Client: How does a small protein hold on to a helical surface where acidic side chains lie among nonpolar ones, when any charge it covers must be compensated for losing water? My target is a MafI family immunity protein from Xanthomonas, possibly a single domain of it.

Target sequence: MSEVNKTFAKVIANFCNFLEFSDAKVVDQDAAVQMMEQLAFELQELPDIERVLLCSDLVSESLNYEGEVADFVKNLPSSLGLNE

Starting minibinder, 78 residues: NPIIRLPLSAAKKGLVGLQAEVFKIAVDYLRSEKARTGRSPTYDEALSVVREILSEELLAMFSDRQLDKLTRRIANRV

Consultant: In the starting model, binder helix 2 uses Leu15 and Val16 to meet target Met36, Glu37 and Ser79. Binder helix 5 presents Arg65, Gln66, Lys69, Arg73 and Arg77 to the area around target Glu20 and Asp30. All structures and binding changes here are computed predictions, not experimental observations.

Client: Each mutant builds on the best design so far. What does V16A do?

Consultant: It ranks far lower. Binder Val16 rests against target Met36 and Glu37, while its backbone hydrogen bonds to that of target Ser79. With alanine, the binder cannot be placed reliably. The lost methyl groups probably supply packing that helps seat helix 2.

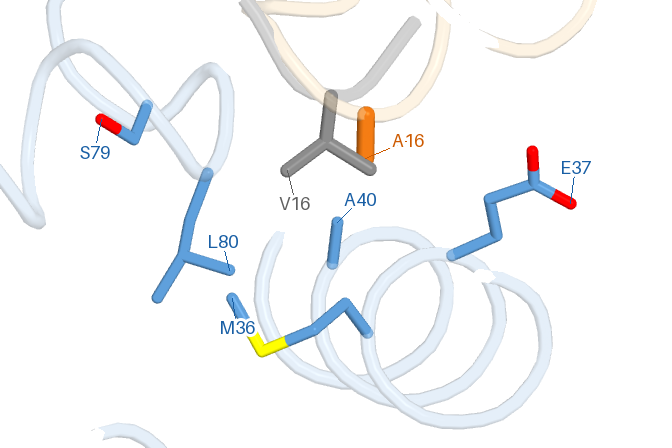
Binder mutation V16A, with the old side chain gray, the new one orange, and target Met36, Glu37, Ala40, Ser79 and Leu80 blue. Each close-up shows one of several predicted models, with close polar atoms joined by dashes; the text goes by what most predictions agree on, which may be fewer bonds.

Client: What about R73E, on helix 5?

Consultant: This is predicted to weaken binding greatly. Binder Arg73 lies along target Gln29 and Val33 and forms a salt bridge with Asp30. The mutant has no dependable bound model, plausibly because glutamate sets a negative charge beside that aspartate.

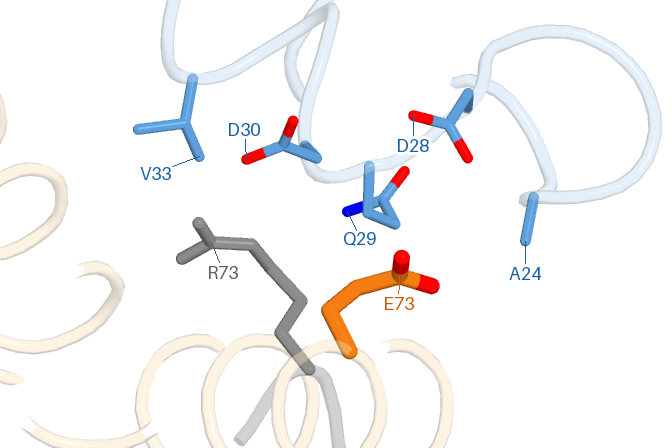
R73E beside target Gln29, Asp30 and Val33.

Client: How does K12F+G14S+R65Y fare?

Consultant: It ranks much lower, and its docking is uncertain. Binder Lys12 and Gly14 only skim the target near Gly81. Binder Arg65, however, pairs with target Glu20 and Glu68, hydrogen bonds to the Glu20 backbone and leans against Phe21. Losing that arginine is a likely cause, but the three mutations cannot be separated here.

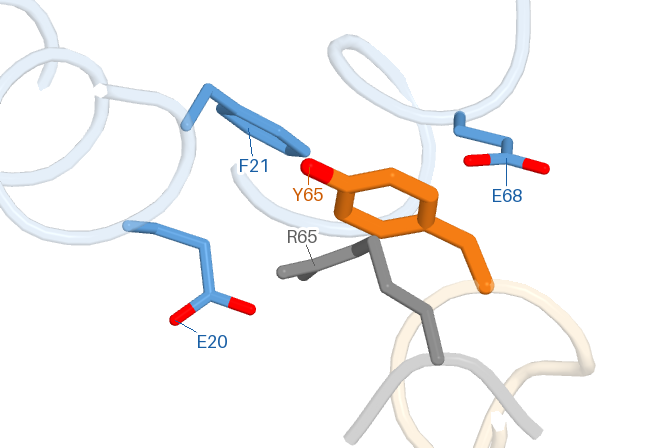
R65Y with target Glu20, Phe21 and Glu68.

Client: And I4T?

Consultant: The ranking is essentially unchanged. Neither isoleucine nor threonine at this binder loop position keeps contact with the target, so Ile4 stays.

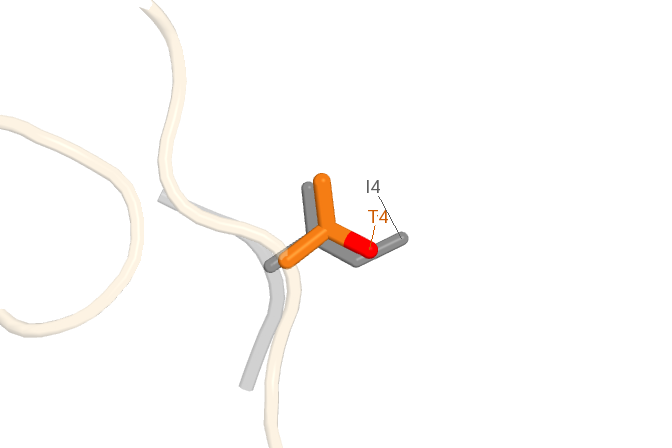
I4T, with no target residue near enough to draw.

Client: What happens with R65M?

Consultant: Predicted binding diminishes sharply. Methionine is long and flexible, but it cannot reproduce the arginine's salt bridges to target Glu20 and Glu68 or donate a hydrogen bond. No convincing complex emerges, which suggests that nonpolar contact with target Phe21 is not enough.

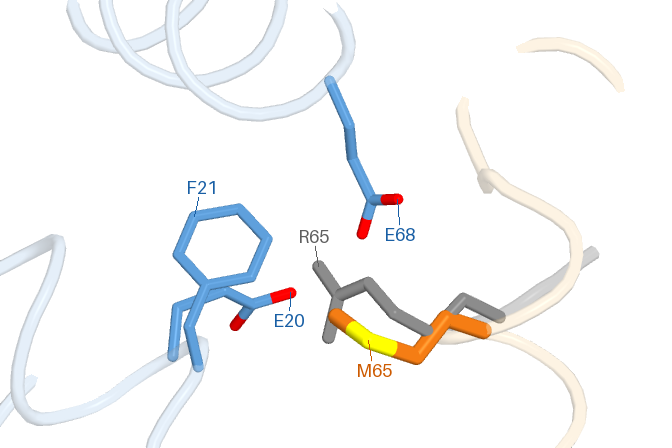
R65M near target Glu20, Phe21 and Glu68.

Client: How about K13G, in helix 1?

Consultant: It ranks about level. Like the lysine, glycine only grazes target Gln44, Ser79, Leu80 and Gly81. Elsewhere, binder Arg65 loses its packing against target Glu68 at no evident cost. The mutation is not kept.

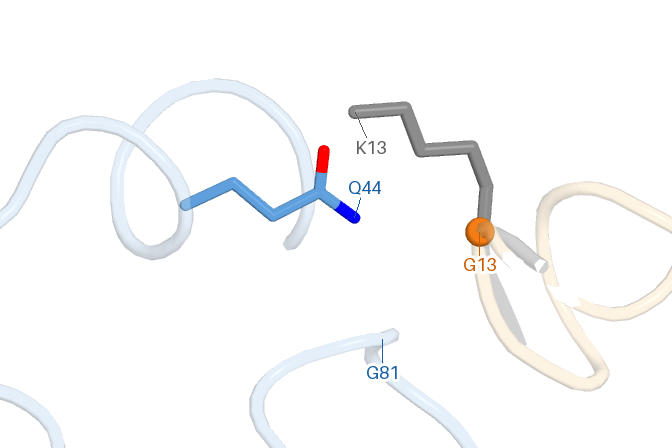
K13G with target Gln44 and Gly81.

Client: What is the prediction for R73M?

Consultant: Binding is expected to weaken a great deal. Methionine could in principle cover target Val33, but it cannot form a salt bridge with Asp30, and the binder's placement becomes unreliable. Since both neutral and acidic replacements fare badly, the positive charge probably matters.

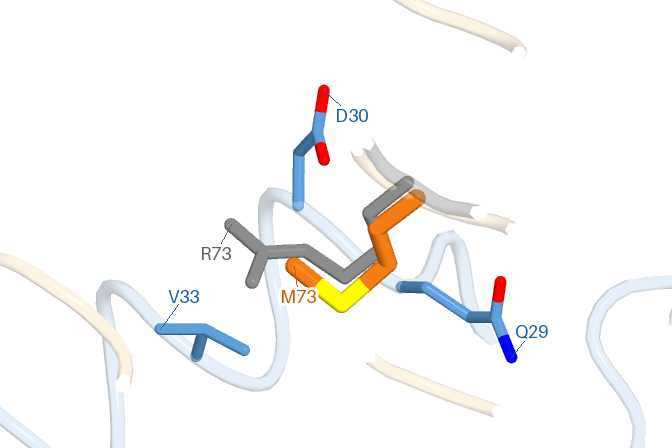
R73M alongside target Gln29, Asp30 and Val33.

Client: And K69R?

Consultant: This mutant ranks higher and becomes the best design so far. Binder Arg69 retains the lysine's salt bridge to target Glu20 and its contact with Gln29, though the hydrogen bond to the Glu20 backbone is absent in this model. Arginine's broad, flat charged group may suit the carboxylate better, but no added contact explains the gain.

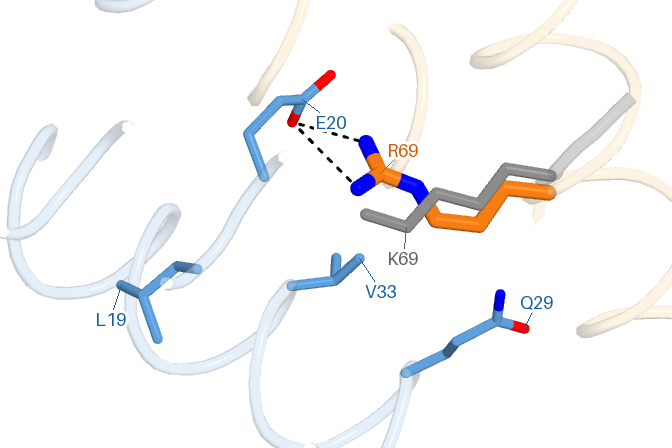
K69R among target Leu19, Glu20, Gln29 and Val33.

Client: What comes of G14N+L15I+R69K?

Consultant: It ranks far lower, with no trustworthy bound arrangement. Restoring lysine undoes the previous gain. The other mutations alter a flexible binder glycine and its neighbour Leu15, whose backbone bonds to target Ser79, so they might disturb that pairing. Their individual effects are unknown, and Arg69 stays.

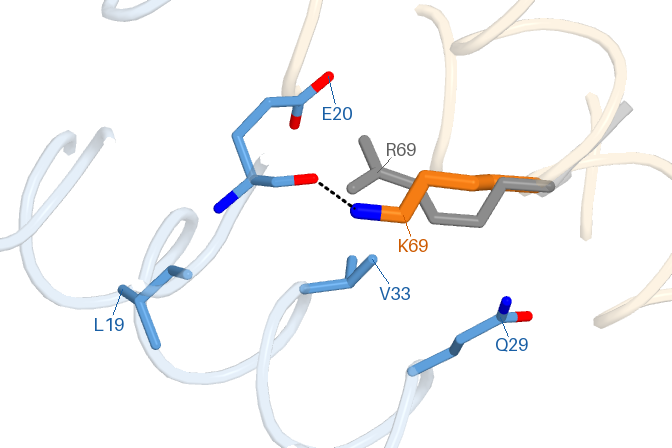
R69K with target Leu19, Glu20, Gln29 and Val33.

Client: What does L15Q do?

Consultant: It is predicted to boost binding, and it is carried forward with K69R. Binder Gln15 preserves both the backbone hydrogen bond and the packing with target Ser79, while binder Gln19 gains contact with target Val33. A polar side chain may be more comfortable beside serine, though that is an inference.

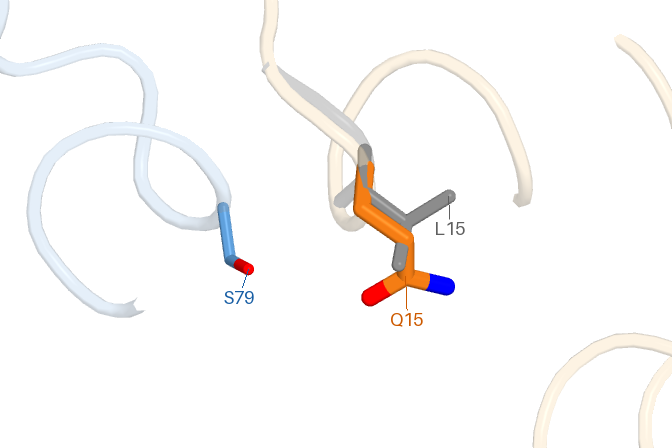
L15Q next to target Ser79.

Client: How does R69I compare?

Consultant: It ranks lower. In the best design so far, binder Arg69 makes a salt bridge with target Glu20 and, in this model, also bonds to its backbone. Isoleucine keeps only the contact with target Gln29, and binder Arg65 loses its salt bridge to target Glu68. Packing alone seems a poor substitute for charge pairing.

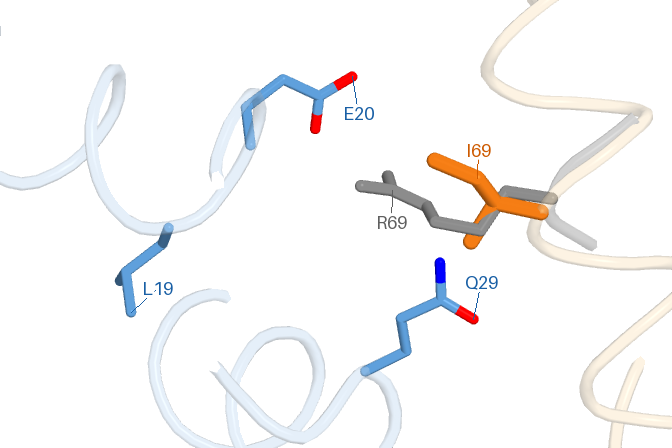
R69I beside target Leu19, Glu20 and Gln29.

Client: And P2K?

Consultant: Predicted binding stays about the same. This binder loop position has no lasting target contact as proline or lysine, so the extra charge finds no steady partner there. Pro2 remains.

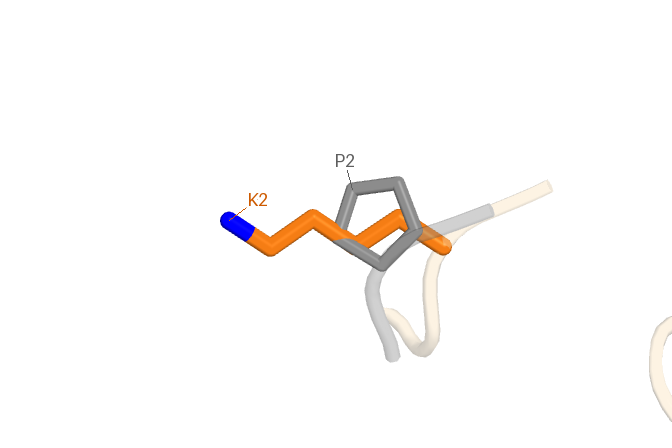
P2K, with no target residue within drawing distance.

Client: What about V16L?

Consultant: The mutant ranks much lower. Leucine still meets target Met36 and Glu37, but loses the valine's packing and backbone hydrogen bond with Ser79. The longer side chain may push the two backbones apart, which would show how a side chain can control a bond it does not itself make.

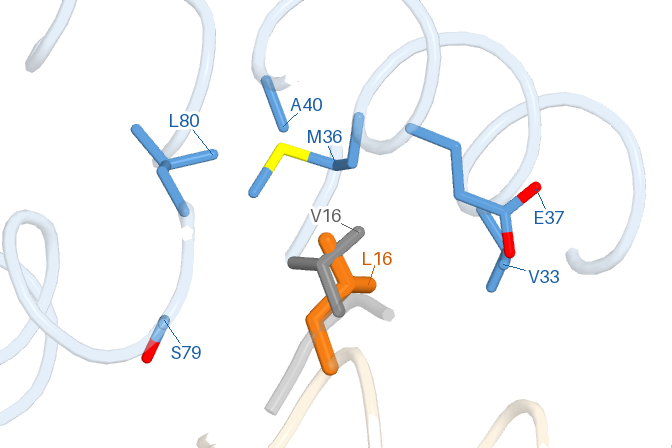
V16L amid target Val33, Met36, Glu37, Ala40, Ser79 and Leu80.

Client: How does R65K do?

Consultant: It is predicted to diminish binding. Lysine keeps the salt bridge to target Glu68 but gives up the arginine's contacts with Glu20 and Phe21. Binder Ala20 gains contact with target Glu37, without making up the loss. Beyond charge, this position apparently needs arginine's reach and multiple hydrogen bond donors.

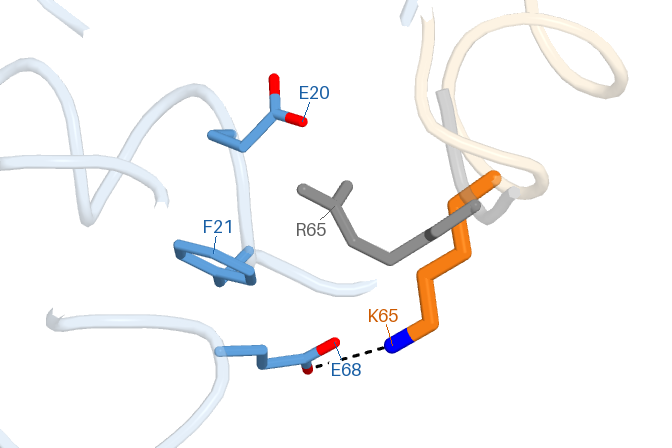
R65K with target Glu20, Phe21 and Glu68.

Client: What is expected of S63T?

Consultant: Its rank hardly moves, and it is not retained. Binder Ser63, in a loop, just brushes target Glu68, and threonine makes no persistent contact. Binder Ala20 again settles against target Glu37, with no clear benefit.

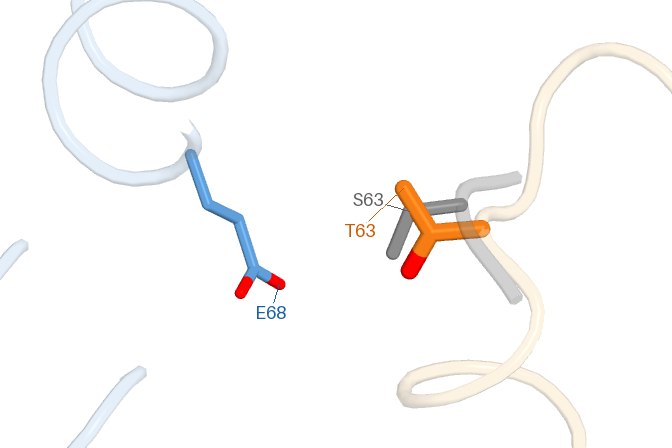
S63T near target Glu68.

Client: And K12H+A20Y+R65E?

Consultant: A large weakening of binding is predicted, and the complex cannot be modelled with confidence. Binder Lys12 is peripheral, while tyrosine in place of Ala20 could crowd target Glu37. Glutamate at binder position 65 would face target Glu20 and Glu68. Repulsion fits the other losses at that position, but this mutant does not isolate it.

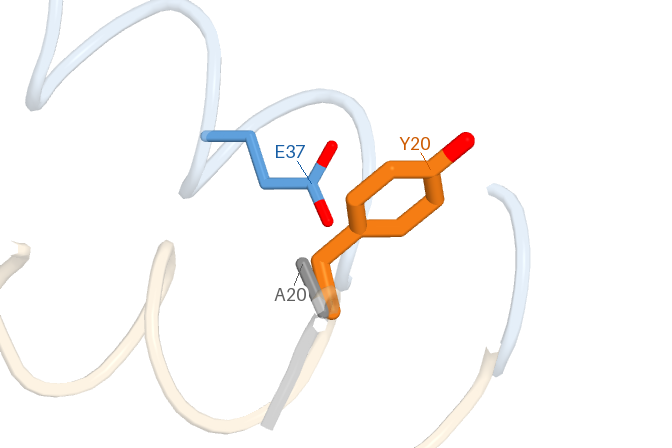
A20Y laid onto the earlier design's pose, beside target Glu37.

Client: What does V16A do now that Gln15 and Arg69 are present?

Consultant: Once more it ranks far lower. This time there is a bound model: alanine keeps the backbone bond to target Ser79 and contact with Met36, but loses packing against Glu37 and Ser79. New packing between binder Arg73 and target Asp30 does not compensate. Taken with V16L, this suggests a space closely matched to valine.

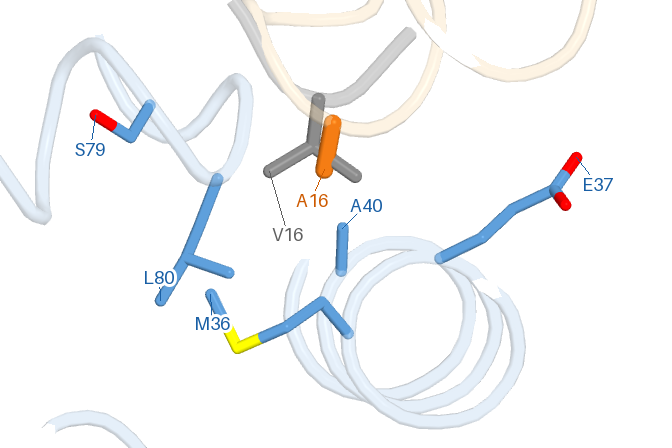
V16A with target Met36, Glu37, Ala40, Ser79 and Leu80.

Client: How does K13Y+V22A+E57P fare?

Consultant: It is predicted to strengthen binding, and all three mutations are kept. Binder Tyr13 lightly touches target Ser79, Leu80 and Gly81, much as lysine does. Binder positions 22, in helix 2, and 57, in helix 4, have no stable target contact before or after. Binder Ala20 gains packing with target Glu37, while binder Gln19 loses it with target Val33. These contacts do not explain the gain, and no single mutation can take the credit.

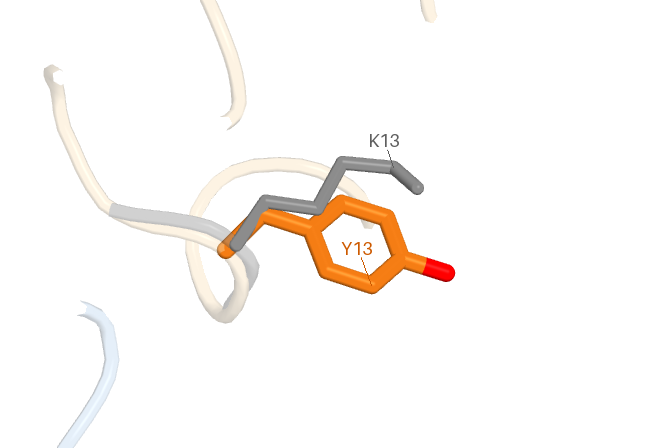
K13Y, with no target residue close enough to show.

Client: Which design is best overall?

Consultant: The one carrying K13Y+L15Q+V22A+E57P+K69R. It ranks far higher than the start, and its interface is predicted with confidence.

Final sequence: NPIIRLPLSAAKYGQVGLQAEAFKIAVDYLRSEKARTGRSPTYDEALSVVREILSEPLLAMFSDRQLDRLTRRIANRV

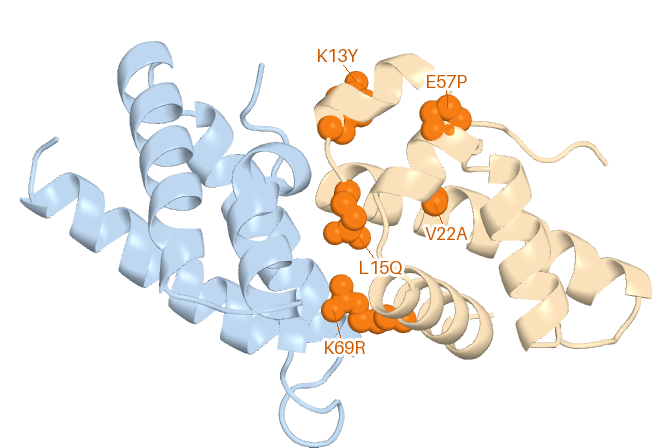
The whole final complex, with the target pale blue, the binder pale orange and the side chains that differ from the start as orange spheres.

Client: So what does this target want from a binder?

Consultant: The predictions favor arginines along binder helix 5, each facing an acidic partner. Arg65 spans target Glu20 and Glu68 beside Phe21, and Arg69 pairs with target Glu20. Lysine ranks lower at both positions. Binder Arg73 pairs with target Asp30 while lying across Gln29 and Val33. Binder Gln66, Arg72 and Arg77 add polar links to target Glu20, Gln29 and Asp30 respectively, though no mutant tests them.

On binder helix 2, they favor valine at 16, fitted against target Met36, Glu37 and Ser79, and glutamine over leucine at 15, with both backbones bonded to Ser79. Binder Gln19 and Ala20 also meet target Glu37 in the final model.

The predictions argue against shrinking or lengthening binder Val16, and against removing positive charge at 65, 69 or 73. Single changes away from these patches make little predicted difference, although one combination of outlying mutations does rank higher.